# Shaping a minibinder against a dephospho-CoA kinase

The starting design is a 94-residue helical minibinder that rests its second and third helices against the target, a GTP-dependent dephospho-CoA kinase from a Thermoproteota archaeon. Every structure and binding effect described here is inferred by computation, and none is measured.

Target sequence: MLLKGNELVVDVKLRDECRAILAKPRGPLRKSLGAEVFRGCRLIVAVGDRVSASLVEAGVEPDVAIVDMMEKRERVDLPALLLGRRVIETGNPAGTITREAWRSVQDAIAAAIGGEKVTVLVDGEEDLLGFPAVILSPIDAAVVYGQPGRGAVVVRVDEERRTEAIELLERCFEPYGQWGN

Starting binder: GREEFRRRAERYYERSERYLDEVERYLDAAGGVSKEELRRRAFAVGEEISELNREHKRIEREFPELIDDETDDRFDELYRRQHQVLLRFIRLLN

Predicted complex (target, then binder):
């Protein structure tokens, strides 16, 4: 088991055979991300530079933004996501979820529940951090991530969505670094 | 046309580079500046960066066929510098 409670017990990497499984959207696809999409949600967690930029452009401030900001073609309004927000920096190599990044997302969500606006700034790649975003967010949070060429996926967190994310994590990831011998 | 694009793009580059040079000089000399003063300056810098990005988007919208690889590379470098100066403020304010 890769999780003990809400904690990742080891760094993990994505199994190559699961890339196609993870390409399937796990919630409704949206072409626009206006405020009406988030009516009644407890928290907005954005995963990815493009999604975060789209929310800001629509006048929707994410409570948590998980971004790397190194994506040249996804030029976001940097001040909107960096200034006046708590910034947590973390590493997360491509194709992985590290314990450091998991804990950073956990800390960001906890702070956001407390009323803060938080940016998790990732050195590496942030797309797989949708897993801790869904697993660790409270019920009725909205986790938003991009689907290349198809728009944005909005996951409204409930117990079923959380259970599915945990099952996919256990199925599609394997320990990294501790088993590299 | 081409001549108007060239003037707009070059003016944008010069304005952006001059401003970012100014911000970098400020940050290089910011030892001893209070967090309150740093916060005020960071916000002002953020507003100017947002205005620069709006002009960038206007140029792309008005002259989409004239954005070549060289132009994109120059715009990308300015974006990287914007990111770096904002991170410097954030790290000083922590």

At one end of the interface, the binder's His56, Glu60, Asp76 and Tyr79 gather around target Arg75. Nearby, Ser50 hydrogen-bonds to target Asp77, and Lys57 pairs with target Glu57. Further along, the binder's Ile49, His83, Leu86, Leu87 and Ile90 cover a hydrophobic surface that includes target Met69, Leu78, Pro79, Leu82, Leu83 and Val87.

Each step modifies the parent sequence, meaning the best design so far, and is compared with it. Residues belong to the binder unless marked as the target's.

## Step 1

Would Lys57Arg/Thr71Val/His83Asn/Ile90Val disrupt binding to the target? No, it is predicted to enhance binding, and all four substitutions enter the parent sequence.

On helix 3, His83 lies against target Met69, Met70 and Leu78. Asn83 keeps only Met69 but hydrogen-bonds to its backbone, a good use for a small amide. Val90 covers target Leu82 and Val87 as isoleucine does, and position 71 has no steady contact either way. On helix 2, Arg57 gives up the salt bridge to target Glu57 and just grazes target Asp77. Tyr79 also loses target Leu78. The new hydrogen bond may help, but no single substitution can take the credit.

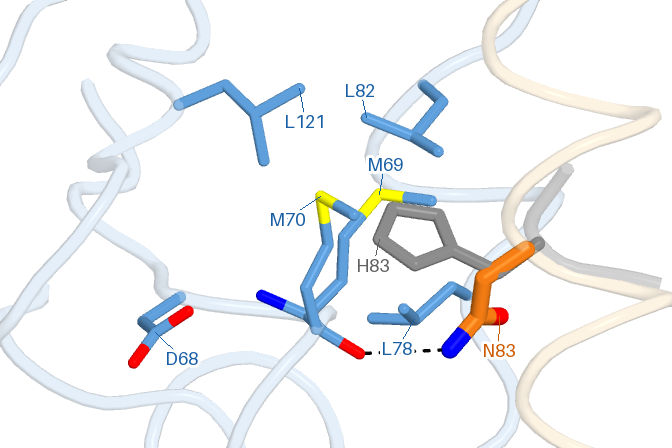
His83Asn near target Met69, Met70 and Leu78, with the old side chain in gray, the new in orange and target residues in blue. In every panel, a dashed line is a polar contact in that particular model; the text counts only contacts that most of the models share.

## Step 2

What does Leu38Ile do to the binder's recognition of the target? Predicted recognition improves, and Ile38 is carried forward.

Neither side chain makes steady contact with the target from this helix 2 position, so the contacts leave the gain unexplained.

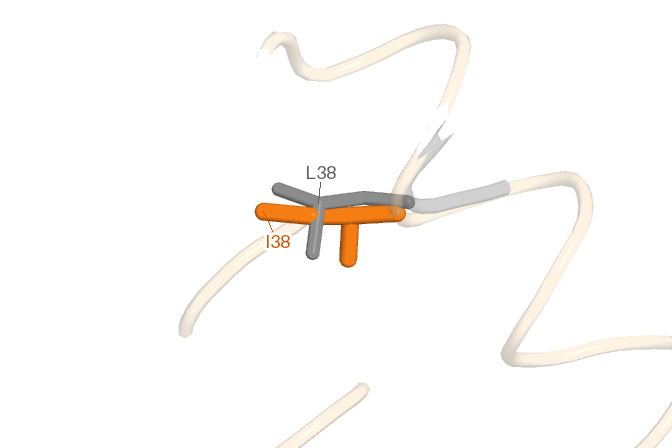
Leu38Ile, with no target residue close enough to be drawn.

## Step 3

Does the Val90Ala variant retain less affinity than the parent sequence? Yes, it is predicted to retain less, so Val90 stays.

Valine sits against target Leu82 and Val87, whereas alanine only brushes these and target Leu83. Leu87 gains contact with target Leu121, apparently without compensating. A lone methyl group is probably too short to cover this hydrophobic spot.

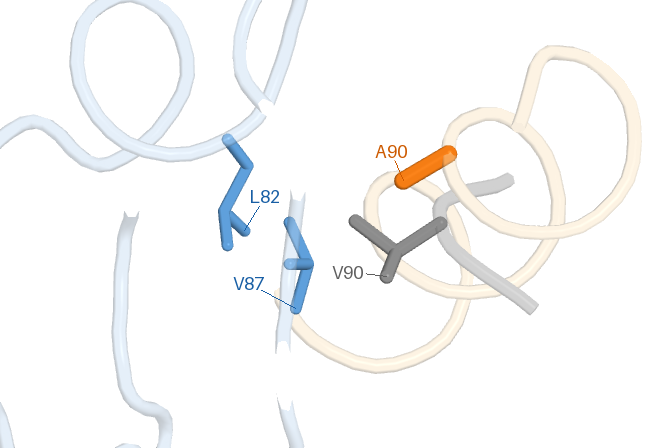
Val90Ala beside target Leu82 and Val87.

## Step 4

Is Ala42Ile/Asp76Gln/Tyr79Lys/Phe89Tyr positive, negative or null for affinity? Negative, by prediction, and the set is dropped.

Ile42 reaches target Leu83 better than alanine does, while Tyr89 loses phenylalanine's faint touch there. Gln76 gives up the salt bridge to target Arg75. Lys79 loses tyrosine's packing against that arginine and its hydrogen bond to the backbone of target Val76, and brings positive charge to an already positive loop. The binder shifts, gaining contacts through Phe43 and Asn53 but losing those of Ile49, His56 and Glu60. The blame cannot be divided among the four.

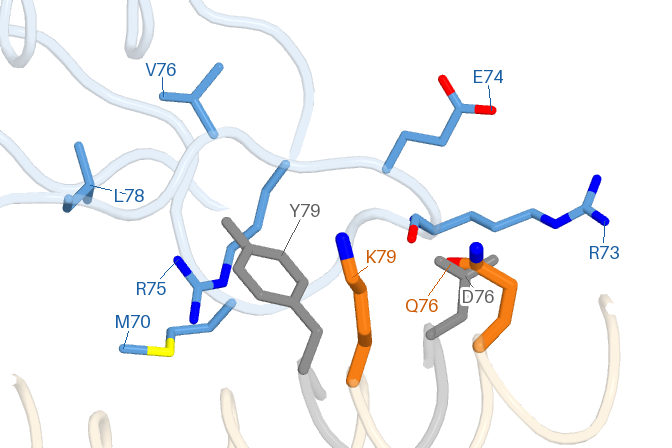
Tyr79Lys and Asp76Gln near target Arg73, Arg75 and Val76.

## Step 5

Does binding rise after Leu86Met? No, predicted binding falls sharply, and leucine is kept.

From helix 3, Leu86 nestles among target Leu78, Pro79, Leu82 and Leu83. Methionine holds only Pro79 and Leu83. Asn83 picks up target Leu78, but Asn53 loses its hydrogen bond to target Asp77. Both side chains are hydrophobic and similar in size, so leucine's branched shape seems to be what matters.

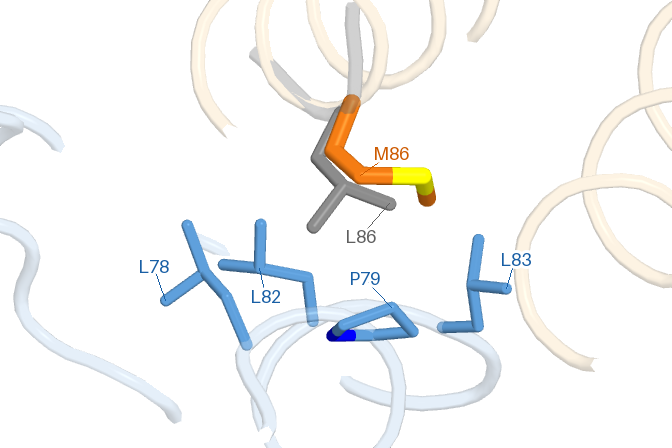
Leu86Met among target Leu78, Pro79, Leu82 and Leu83.

## Step 6

After His56Arg, how well does this binder bind? Better than before, the prediction says, and Arg56 joins the parent sequence.

Histidine on helix 2 simply rests against target Arg75. Arginine keeps that contact and adds a hydrogen bond to the same residue's backbone, while the binder's Phe75 also settles against it. Two positive charges now lie close together, but the added contacts appear to outweigh the repulsion, perhaps helped by acidic binder residues nearby.

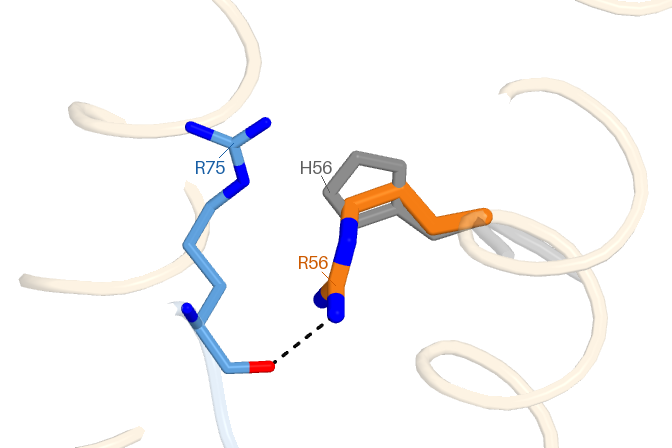
His56Arg beside target Arg75.

## Step 7

Would Glu36Ala disrupt binding? No, predicted binding looks undisturbed, and with no gain the parent sequence stands.

Position 36 on helix 2 has no lasting contact with the target as either residue, which fits the indifference to its charge.

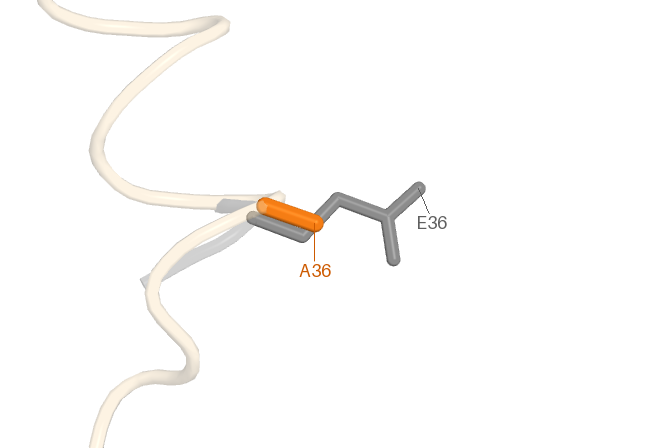
Glu36Ala, with no target residue near enough to appear.

## Step 8

How does Phe43Lys/Asp76Gln/Val90Ala/Asn94Arg affect recognition? Modelled recognition suffers badly, and none of these is kept.

Phe43 on helix 2 covers target Leu83 and Gly84, while lysine makes no steady contact. Ala90 again falls short of target Leu82 and Val87. Gln76 trades salt bridges with target Arg73 and Arg75 for packing against both and hydrogen bonds to Arg75 and the backbone of target Lys72. At the binder's tip, Arg94 replaces a hydrogen bond to the backbone of target Val87 with a salt bridge to target Glu89. Arg56 loses its backbone bond too. Lost hydrophobic cover is a plausible cause, though only Val90Ala has been tested alone.

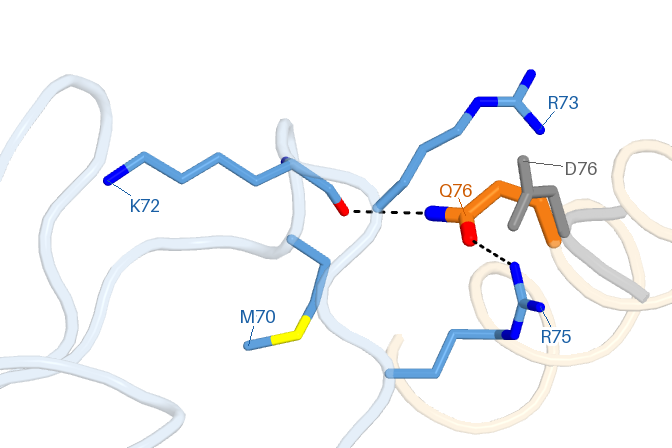
Asp76Gln near target Lys72, Arg73 and Arg75.

## Step 9

Does the Glu47Asp variant hold less affinity than the parent sequence? No, its computed affinity is about the same, and Glu47 remains.

This helix 2 substitution shortens the side chain and preserves its charge, and neither version steadily engages the target.

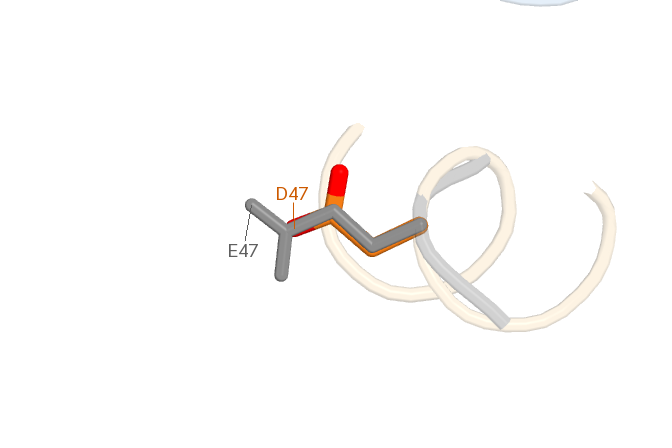
Glu47Asp, with no target residue within drawing range.

## Step 10

Would you rate Asp72Arg/Tyr79Ala/Asn83Tyr/Gln84Arg as positive, negative or null for affinity? The prediction is strongly negative, and the set is discarded.

The variant cannot be placed reliably on the target, so only the old contacts offer clues. Asp72 forms salt bridges with target Arg73 and Arg75, which an arginine would be expected to repel. Alanine lacks the ring and hydroxyl that Tyr79 brings to target Arg75 and Val76. Tyrosine is much bulkier than the Asn83 bonded to target Met69. Gln84 has no steady contact to lose. Several of these helix 3 changes could contribute.

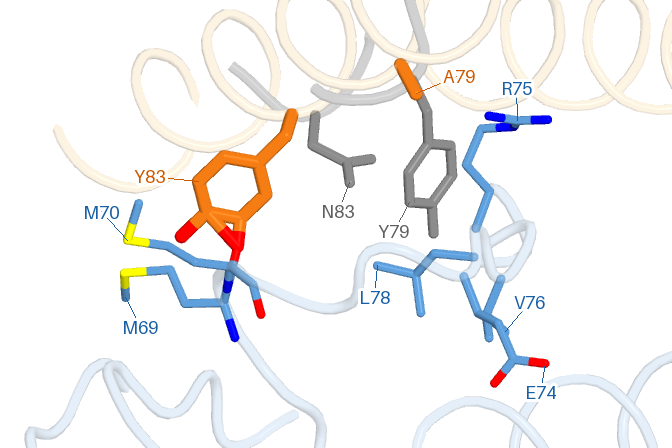
Asn83Tyr and Tyr79Ala near target Met69, Met70, Arg75 and Val76.

## Step 11

Does binding strengthen after Leu86Phe? No, it drops steeply in the model, so Leu86 stays.

The ring touches target Met69 and Leu83 but abandons target Leu78, Pro79 and Leu82. The binder moves, pulling Phe43 and Ile49 off their hydrophobic partners, and new salt bridges from Arg56 and Arg57 to target Asp77 do not make up the loss. Together with methionine, this suggests a site closely matched to leucine's shape.

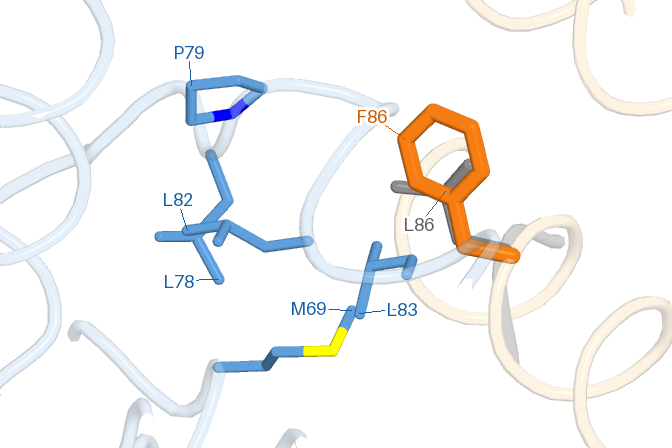
Leu86Phe among target Met69, Leu78, Pro79, Leu82 and Leu83.

## Step 12

With Asp76Ser, how well does the binder bind? About as well as before, by prediction, so the parent sequence is unchanged.

Salt bridges from helix 3 to target Arg73 and Arg75 give way to a hydrogen bond with Arg75. The charge here seems dispensable, perhaps because Asp72 pairs with the same arginines. Losing it is therefore unlikely to explain steps 4 and 8 by itself.

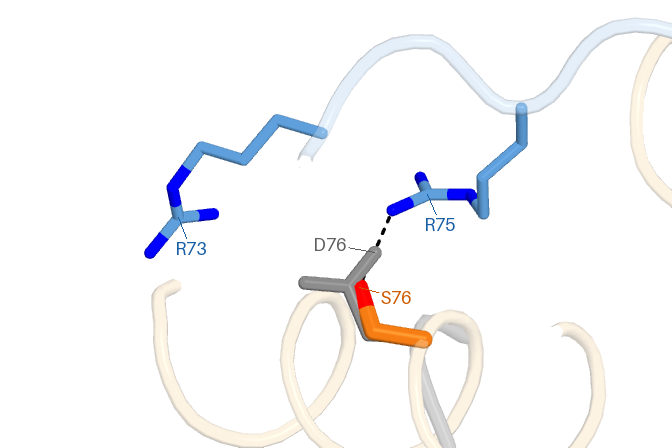
Asp76Ser beside target Arg73 and Arg75.

## Step 13

Would Phe43Tyr/Gly46Ala/Arg56Met/Phe75Tyr disrupt binding? Yes, severe disruption is predicted, and all four are left behind.

Tyr43 keeps target Leu83 and hydrogen-bonds to the backbone of target Gly84. Ala46 presses against target Pro79, which glycine only skims. Met56 and Tyr75 still lie against target Arg75, but methionine cannot make arginine's backbone hydrogen bond. Elsewhere, Ala42 and Leu87 gain contacts, while Ile49 loses target Pro79, Tyr79 its packing against target Val76, and Leu86 target Leu83. Crowding at position 46 or the missing bond at 56 may be responsible, but neither is isolated.

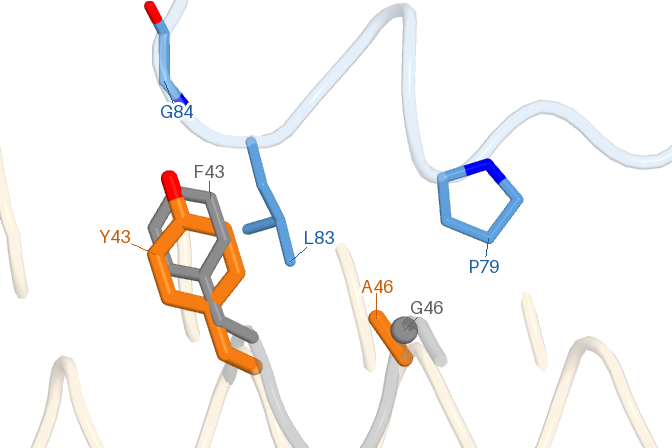
Phe43Tyr and Gly46Ala near target Pro79, Leu83 and Gly84.

## Step 14

What happens to recognition with Phe43Lys/Ser50Gln/Asp76Gln/Gln84Asn? It is predicted to suffer greatly, and the parent sequence is retained.

Lys43 again leaves target Leu83 and Gly84 uncovered. Gln50 leans on target Asp77 and Pro79 without serine's hydrogen bond to Asp77. Gln76 swaps its salt bridges for contact with target Arg73 and a hydrogen bond to target Arg75, and position 84 still has no steady partner. Arg56 loses its backbone bond and Tyr79 its packing against target Val76. Positions 43 and 50 are reasonable suspects, without proof against either.

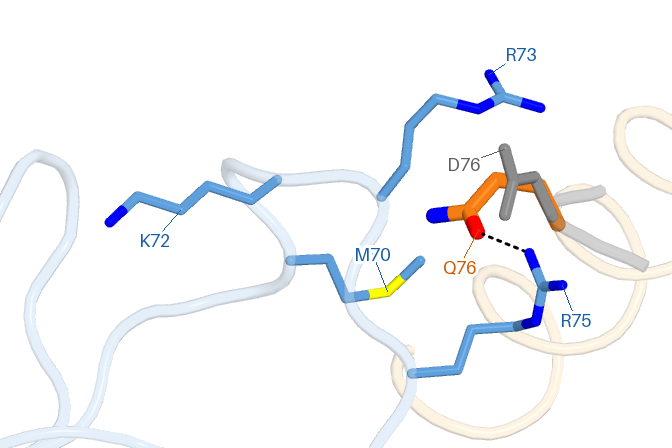
Asp76Gln alongside target Met70, Lys72, Arg73 and Arg75.

## Step 15

Does the Ser50Trp variant retain less affinity than the parent sequence? Yes, far less is predicted, and Ser50 is kept.

Serine's hydroxyl on helix 2 hydrogen-bonds to target Asp77, whereas tryptophan merely lies against it. Arg57 gains a salt bridge to that aspartate, but Arg56 loses its backbone bond and Val90 loses target Leu82. As with glutamine, a larger residue forfeits the hydrogen bond, suggesting that this spot suits a small donor.

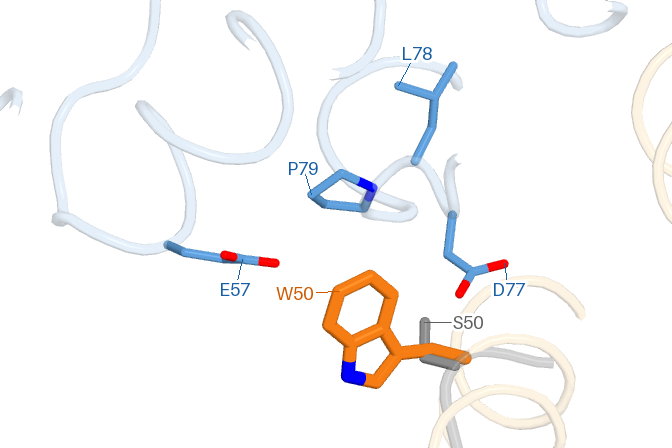
Ser50Trp near target Glu57, Asp77 and Pro79.

## Step 16

Is Ala42Ser/Phe43Val/Tyr79Val/Leu86Phe positive, negative or null for affinity? Heavily negative in the prediction, so it is set aside.

No dependable bound arrangement emerges, leaving the new contacts unknown. Serine adds polarity where Ala42 grazes target Leu83. Valines replace the rings of Phe43, beside target Leu83 and Gly84, and Tyr79, beside target Arg75 and Val76. Leu86Phe is very costly alone and could account for much of the result.

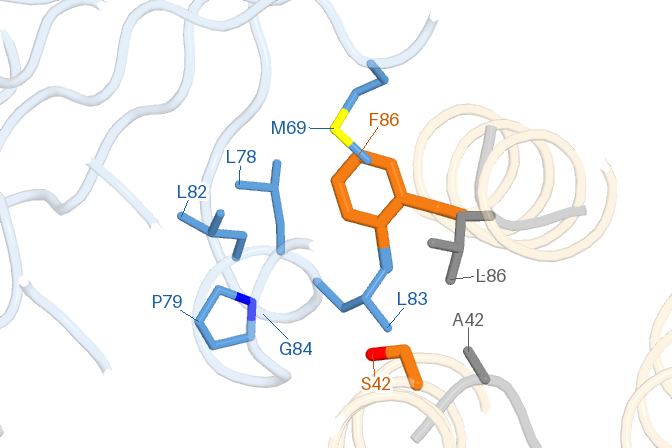
Leu86Phe and Ala42Ser near target Leu78, Pro79, Leu82 and Leu83.

## Step 17

Does binding rise after Asp76Gly? No, predicted binding stays roughly flat, and Asp76 remains.

Glycine forms neither salt bridge and scarcely reaches target Arg75. Glu60 and Phe75 also lose that arginine, while Asp72 gains a backbone hydrogen bond with it and the like charge of Arg56 is no longer close. These changes may offset one another. As with serine, the aspartate appears optional.

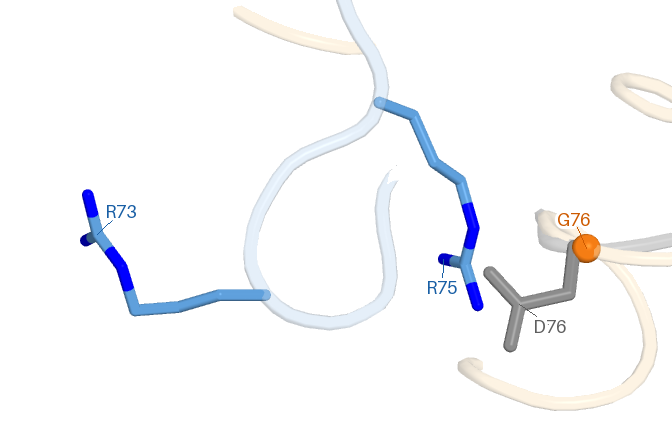
Asp76Gly beside target Arg73 and Arg75.

## The resulting design

The best design overall carries Leu38Ile/His56Arg/Lys57Arg/Thr71Val/His83Asn/Ile90Val, from steps 1, 2 and 6. Its predicted binding is far better than that of the starting design, and its interface is modelled with confidence.

Final binder: GREEFRRRAERYYERSERYLDEVERYLDAAGGVSKEEIRRRAFAVGEEISELNRERRRIEREFPELIDDEVDDRFDELYRRQNQVLLRFVRLLN

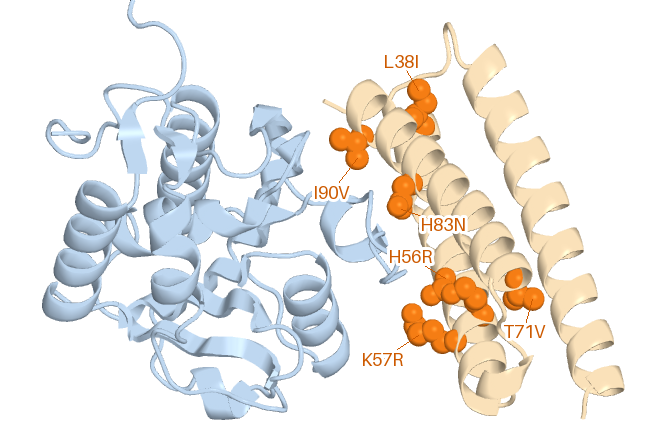
The whole final complex, with the target in pale blue, the binder in pale orange and side chains that differ from the start as orange spheres.

## What this target wants

The predictions favor closely fitted hydrophobic side chains over target Leu78, Pro79, Leu82, Leu83 and Val87. Leucine at binder position 86 is the clearest case, and position 90 prefers valine to alanine. Ile49 and Phe43 extend this cover, although Ile49 is never varied and Phe43 changes only in combinations.

Along the target's loop, they favor well-placed hydrogen bonds: a small Ser50 to target Asp77 and a long Arg56 to the backbone of target Arg75. Tyr79 and Asn83 bond to the backbones of target Val76 and Met69, with support only from combined substitutions. Acidic Asp72 complements target Arg73 and Arg75, but is not tested alone. Away from the interface, Ile38 is favored for reasons the contacts do not reveal.

Positions 36, 47 and 76 tolerate the single substitutions tried, even though Asp76 makes salt bridges. The predictions argue against reshaping Leu86, shrinking Val90 or putting bulk at position 50, and more tentatively against removing the rings at 43 and 79. New salt bridges do not rescue predicted binding in the variants that lose this close fit.